User: How can a nanobody grip a surface where a strand offers backbone hydrogen bonds beside a helix, and nonpolar side chains lie among charged ones? The target is bacterial PurS, a subunit of phosphoribosylformylglycinamidine synthase.

Target sequence: MPRVVVDVMPKPEILDPQGKAVQGALPRLGFSGVLDVRQGKRFELEVAEVSDAVLADVHRMAETLLSNPVIESFTVRVEDGQPA

Starting nanobody: QVQLVETGGGLVQPGGSLRLSCTASGFTYGFLVENWVRQAPGKGLEWLSGIIILDGGIYYADSVKGRFTISRDNAKNTLYLQMNSLQPDDTAVYFCAKSLYYDKDRPFAIEDIDYWGQGTQVTVSS

Backbone model:
Amino acid sequence: MPRVVVDVMPKPEILDPQGKAVQGALPRLGFSGVLDVRQGKRFELEVAEVSDAVLADVHRMAETLLSNPVIESFTVRVEDGQPA
Amino acid sequence: QVQLVETGGGLVQPGGSLRLSCTASGFTYGFLVENWVRQAPGKGLEWLSGIIILDGGIYYADSVKGRFTISRDNAKNTLYLQMNSLQPDDTAVYFCAKSLYYDKDRPFAIEDIDYWGQGTQVTVSS
Repeated sequence: MPRVVVDVMPKPEILDPQGKAVQGALPRLGFSGVLDVRQGKRFELEVAEVSDAVLADVHRMAETLLSNPVIESFTVRVEDGQPA
Repeated sequence: QVQLVETGGGLVQPGGSLRLSCTASGFTYGFLVENWVRQAPGKGLEWLSGIIILDGGIYYADSVKGRFTISRDNAKNTLYLQMNSLQPDDTAVYFCAKSLYYDKDRPFAIEDIDYWGQGTQVTVSS
């Protein structure tokens, strides 16, 4: 069963407050040498088929629901839906 | 096994036209990005044109804009490049290149291409 994976990350030039919160906590917890942390979202969509219509729907989802296109970017990959 | 096979290359006089075809086989899912890329003798890879399947967007490199037209026939699983007004500088090996991956910021990055055809030679000469 095919899987479509949508990964959403803040654009490089946009502040990522959750990543910054993690980054700020690391020295207190004994982790040194981490220069930056960026946090994102991963959506795994199990689809019945990978057709042009489904892909158009995935694109619309990614742009309108799964991401905020002003501050975030996304990637899409088609994978075999079999778990590891 | 996925295979991409280009056809339609050959020798043509300046000003002439060729239509390249790329047929994909061995694959049951759609690609997300489909491209044409060329390599002139002694040169690096030059991206020419691509289709983002996700939204239907069609894009061209400035060097070929207005002369080349990319298109798809879904029923035949075939990608086309219509090349018009060919010049000697267009002499190159032309590759079909397709991905199961799409990056909104860099949709045509050559390093993200999953599958390459063998290439077809186009020679433009008097």

Advisor: It has to pair with that backbone and cover nonpolar surface while leaving charges paired or in water. Initially, CDR3 runs along the target strand from Ser73 to Val78, while CDR1 and CDR2 reach the helix around target Leu55. All structures and outcomes here are computational predictions, with nothing measured. Numbering is sequential along each chain rather than by an antibody scheme, and each variant is compared with the parent sequence, the best design so far.

User: What does Gly30Pro do in CDR1?

Advisor: It is predicted to strengthen binding and is carried forward. Glycine only grazes target Val50 and Val78, whereas proline rests against Val50, Ser51 and Leu55. Added nonpolar surface and a stiffer loop may outweigh the contacts that binder Leu32 and Leu100 give up.

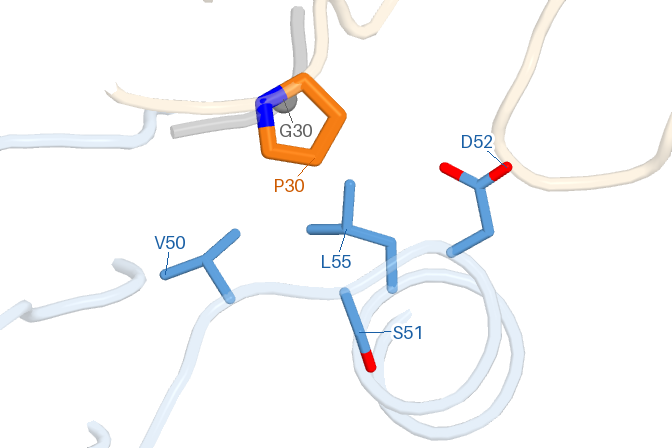
Gly30Pro beside target Val50, Ser51, Asp52 and Leu55, with the old side chain gray, the new one orange and target residues blue. These views use one predicted model apiece and draw its polar contacts as dashes; a bond that most other predictions lack is treated as absent in the text.

User: And its neighbor, with Tyr29Ser?

Advisor: Predicted binding is about unchanged, so the parent sequence stays. Tyrosine touches target Pro2, Val50 and Val78 and hydrogen-bonds to Asp80. Serine keeps only contact with Asp80, though a new hydrogen bond from binder Thr28 to that residue may compensate.

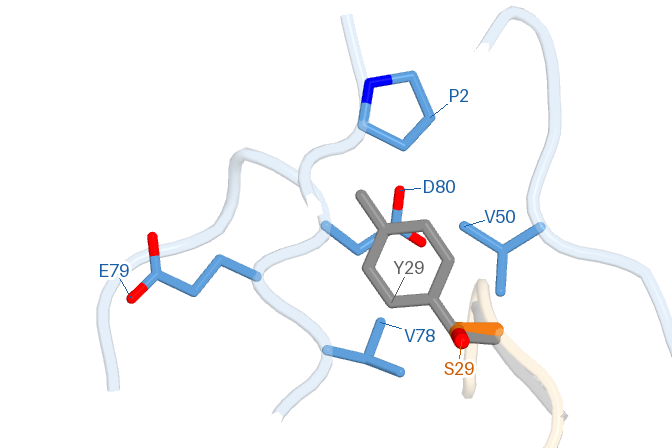
Tyr29Ser with target Pro2, Val50, Val78, Glu79 and Asp80.

User: How does Asp105Leu fare in CDR3?

Advisor: This variant outperforms the parent sequence in silico and replaces it. Aspartate's hydrogen bond to target Ser73 gives way to packing against Ser73 and Pro12. Covering the proline ring is plausibly worth more than a hydrogen bond that water can also supply.

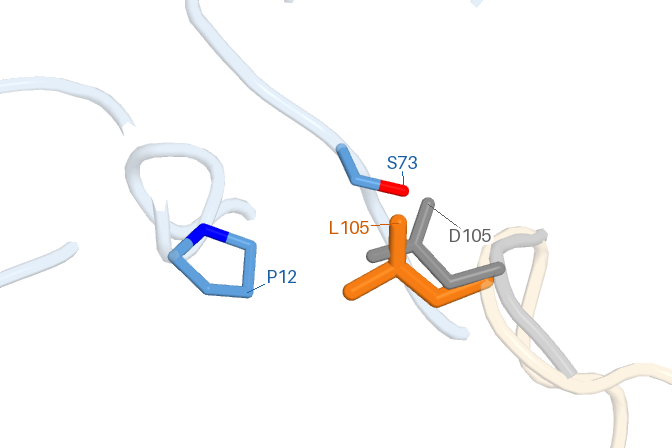
Asp105Leu near target Pro12 and Ser73.

User: What about Tyr29His in CDR1?

Advisor: It performs much the same in silico and is not kept. Histidine retains target Val50 and Val78 but loses Pro2 and Asp80. Elsewhere, binder Leu32 gains contact with target Arg77 and binder Asn74 hydrogen-bonds to target Asp52, perhaps balancing the loss.

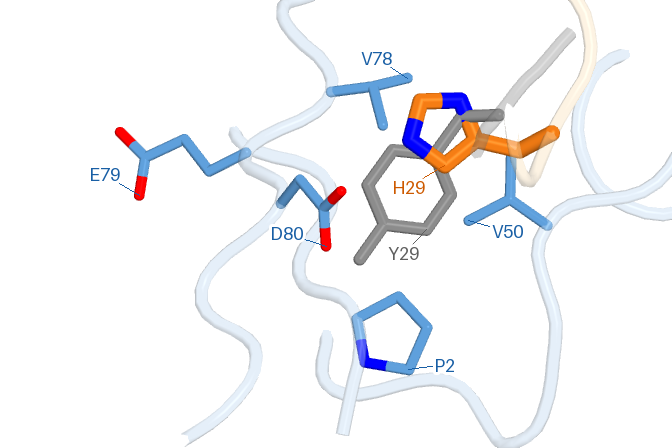
Tyr29His with target Pro2, Val50, Val78, Glu79 and Asp80.

User: What happens with Leu32Trp in the same loop?

Advisor: The variant is predicted to bind far worse. Leucine sits against target Leu55, Val76 and Val78, where helix meets strand. With tryptophan, no reliable binding arrangement emerges, possibly because the double ring is too bulky for that space.

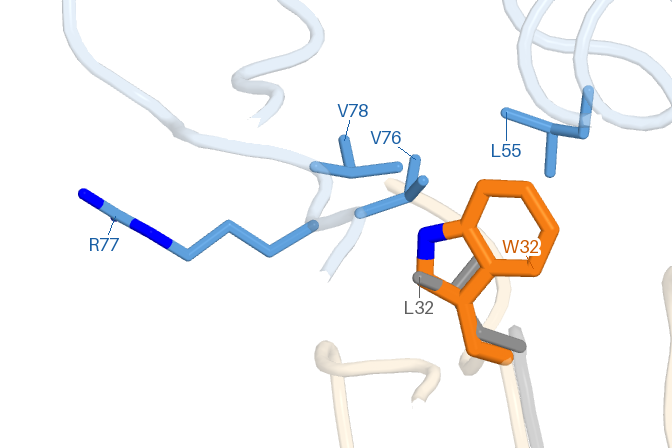
Leu32Trp beside target Leu55, Val76, Arg77 and Val78.

User: And Tyr101Glu in CDR3?

Advisor: It underperforms in silico. Like tyrosine, glutamate contacts target Thr75 and Arg77, and it adds a hydrogen bond to Thr75. However, the backbone hydrogen bond between binder Leu100 and target Val78 disappears, suggesting a cost to strand pairing.

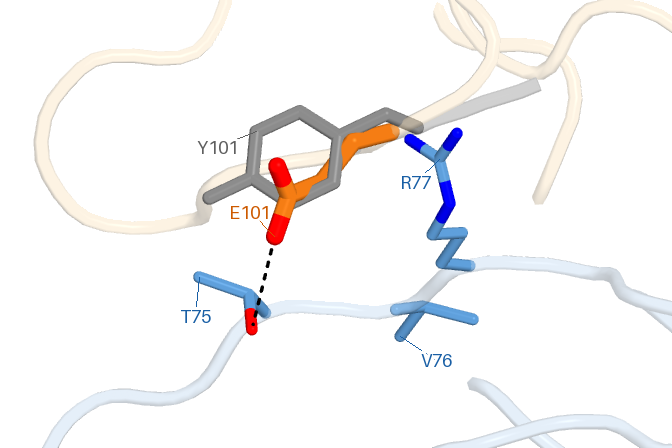
Tyr101Glu against target Thr75, Val76 and Arg77.

User: What about the opposite charge, Tyr101Arg?

Advisor: That edit is also predicted to weaken binding. Arginine loses tyrosine's contact with target Thr75 and touches only Arg77, a like charge. Since both charges fare poorly, the position may prefer a neutral ring.

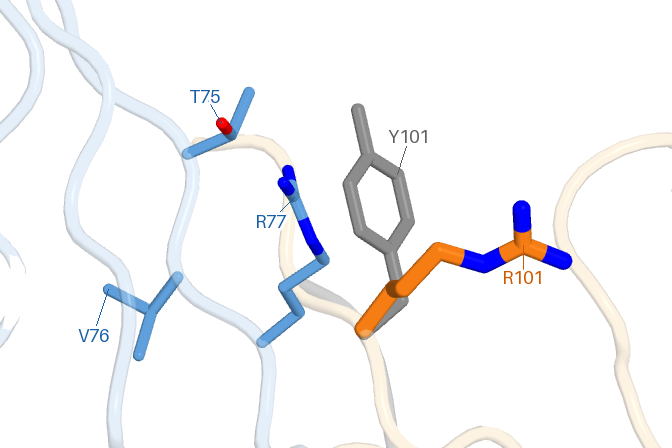
Tyr101Arg against target Thr75, Val76 and Arg77.

User: And Tyr101Phe?

Advisor: It is predicted to bind about equally well, and tyrosine stays. Phenylalanine covers target Thr75 and Arg77 just as tyrosine does, which suggests that the ring matters and the hydroxyl adds little.

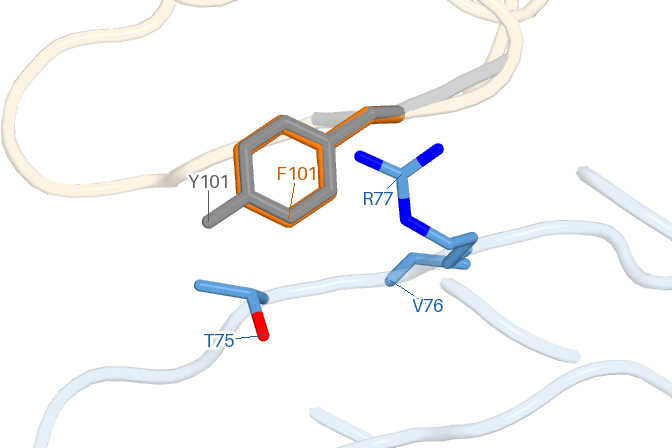
Tyr101Phe against target Thr75, Val76 and Arg77.

User: What does Tyr29Ser do now that the parent sequence carries Leu105?

Advisor: Again predicted binding holds level, and the edit is not adopted. Serine merely brushes target Val50, Val78 and Asp80, giving up tyrosine's packing and hydrogen bond. The contacts do not explain why this costs so little.

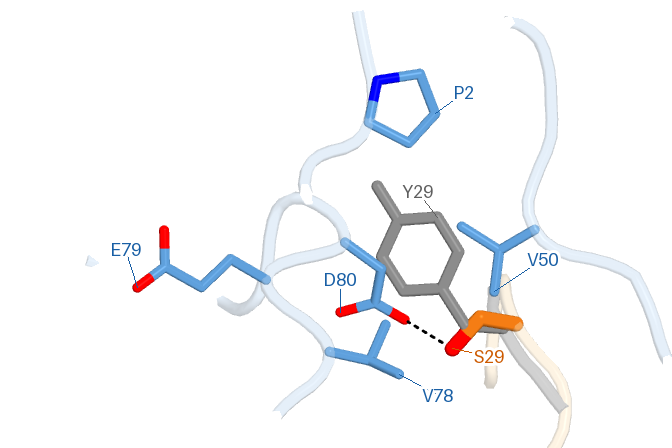
Tyr29Ser near target Pro2, Val50, Val78, Glu79 and Asp80.

User: How about Tyr102Lys in CDR3?

Advisor: It is predicted to weaken binding sharply. Tyrosine lies against target Phe74 and Val76 and pairs its backbone with Val76. The lysine variant cannot be placed with confidence; a flexible, charged chain probably suits this nonpolar patch poorly.

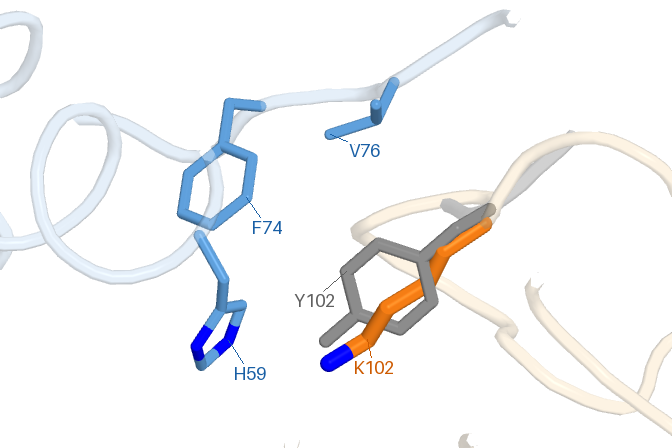
Tyr102Lys laid onto the parent sequence's pose, with target His59, Phe74 and Val76.

User: What comes of Asp55Pro in CDR2?

Advisor: The variant underperforms by a wide margin in silico. Binder Asp55 touches target His59, and with proline the complex becomes uncertain. Proline restricts the backbone and removes its amide hydrogen, so it may distort this loop.

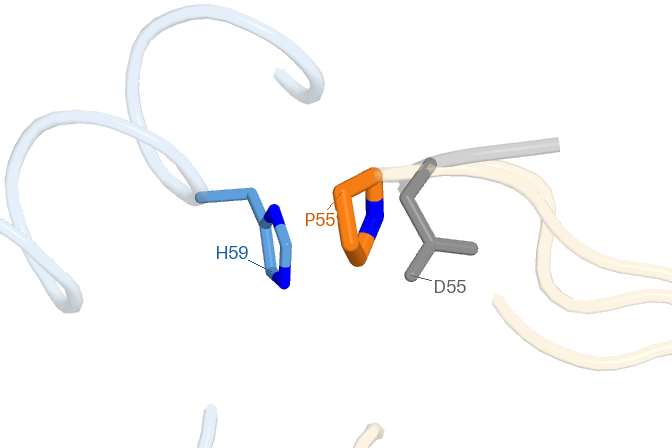
Asp55Pro overlaid on the parent sequence's pose, beside target His59.

User: And Lys104Ile in CDR3?

Advisor: It is predicted to bind worse. Isoleucine keeps the packing and backbone hydrogen bond with target Phe74 and adds contact with Ser73, but loses lysine's salt bridge to Glu63. That is the likely cost, although binder Leu54 also slips off target Leu55.

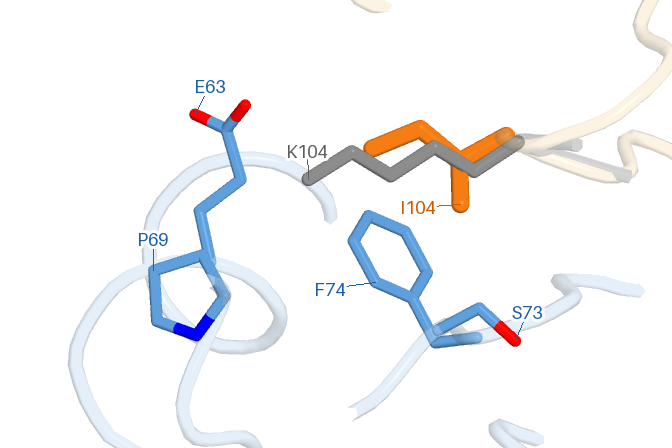
Lys104Ile among target Glu63, Pro69, Ser73 and Phe74.

User: What does Leu54Trp do in CDR2?

Advisor: It is predicted to strengthen binding and joins the parent sequence. Tryptophan keeps leucine's contacts with target Leu55, His59 and Val76, reaches Ala56, and hydrogen-bonds to His59. A broad ring with an NH donor seems to suit this helix face, even though binder Asp55 loses touch with target His59.

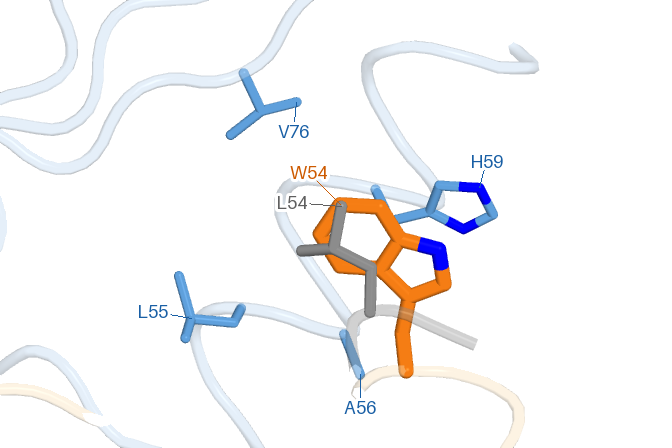
Leu54Trp beside target Leu55, Ala56, His59 and Val76.

User: How does Tyr102Ser fare in CDR3?

Advisor: This variant is predicted to bind much worse. The backbone hydrogen bond to target Val76 survives, but packing against Phe74 and Val76 goes, and binder Trp54 loses target Leu55 and Val76. Together with the lysine result, this suggests that the ring anchors a shared nonpolar cluster.

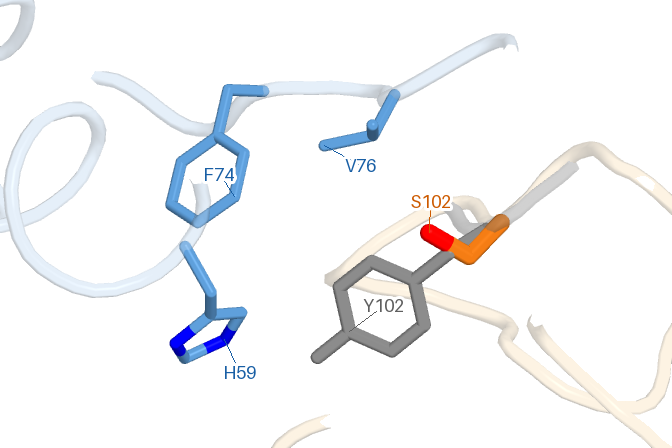
Tyr102Ser with target His59, Phe74 and Val76.

User: And next door, Asp103Leu?

Advisor: It underperforms heavily in silico. Aspartate rests against target Thr75, while the leucine variant has no dependable placement. That contact does not explain so large an effect; aspartate might help shape the loop.

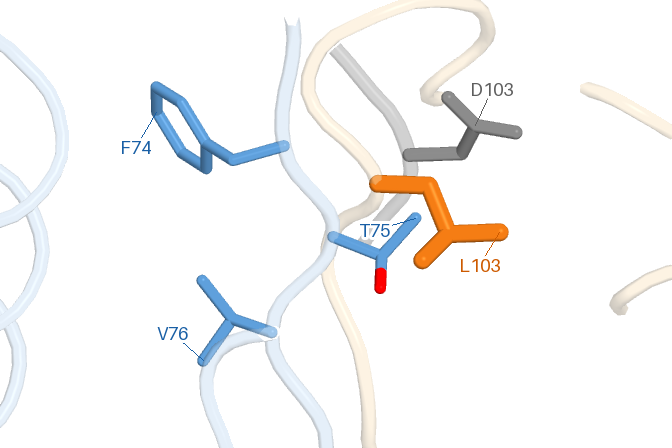
Asp103Leu superimposed on the parent sequence's pose, with target Phe74, Thr75 and Val76.

User: What about Lys104Phe?

Advisor: The edit is predicted to weaken binding. Like isoleucine, phenylalanine touches target Ser73 and Phe74 and preserves the backbone hydrogen bond, but cannot form the salt bridge with Glu63. Both results point to the value of lysine's charge.

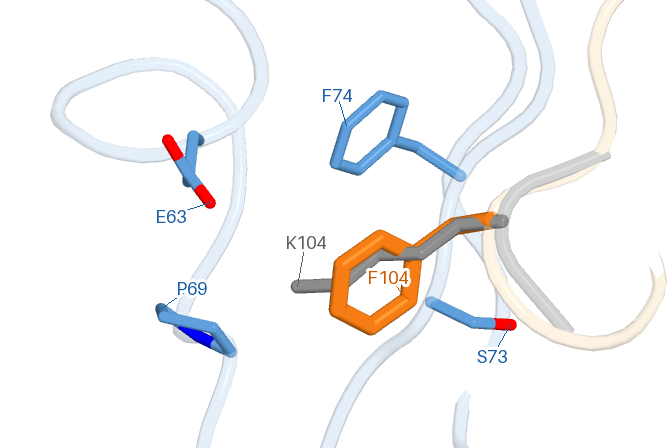
Lys104Phe among target Glu63, Pro69, Ser73 and Phe74.

User: Which design comes out best overall?

Advisor: The one combining Gly30Pro, Leu54Trp and Asp105Leu. It is predicted to bind far better than the start, with a confidently modelled interface.

Final nanobody: QVQLVETGGGLVQPGGSLRLSCTASGFTYPFLVENWVRQAPGKGLEWLSGIIIWDGGIYYADSVKGRFTISRDNAKNTLYLQMNSLQPDDTAVYFCAKSLYYDKLRPFAIEDIDYWGQGTQVTVSS

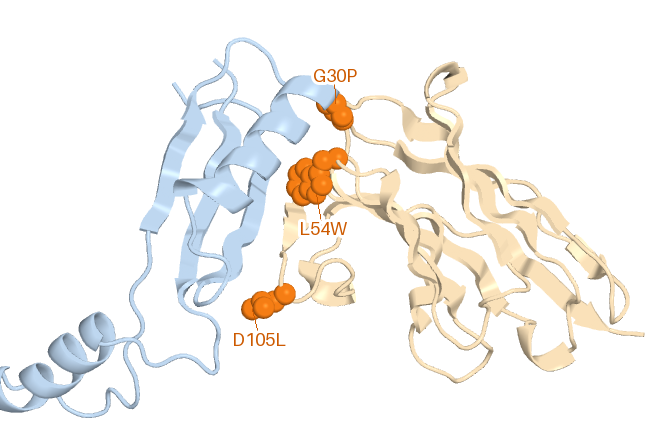
The whole final complex, with the target pale blue, the binder pale orange and the side chains from Gly30Pro, Leu54Trp and Asp105Leu as orange spheres.

User: So what does this target want from a binder?

Advisor: The predictions favor a CDR3 that pairs with the target strand, through the backbones of binder Leu100, Tyr102 and Lys104 opposite target Val78, Val76 and Phe74. Along it, they favor a neutral aromatic ring at binder position 101, tyrosine at 102, and lysine at 104 to meet target Glu63. Binder Asp114 also pairs with target Arg77, though no variant tests it.

Around that strand, they favor well-fitted nonpolar side chains on the binder: proline at 30 against target Val50 and Leu55, leucine at 32 between helix and strand, tryptophan at 54 against target His59, and leucine at 105 against target Pro12. Binder position 29 is tolerant, accepting tyrosine, histidine or serine.

In the binder, the predictions argue against tryptophan's bulk at 32, proline at 55, a charge at 101, losing the ring at 102, replacing Asp103 with leucine, and trading the charge at 104 for nonpolar contact.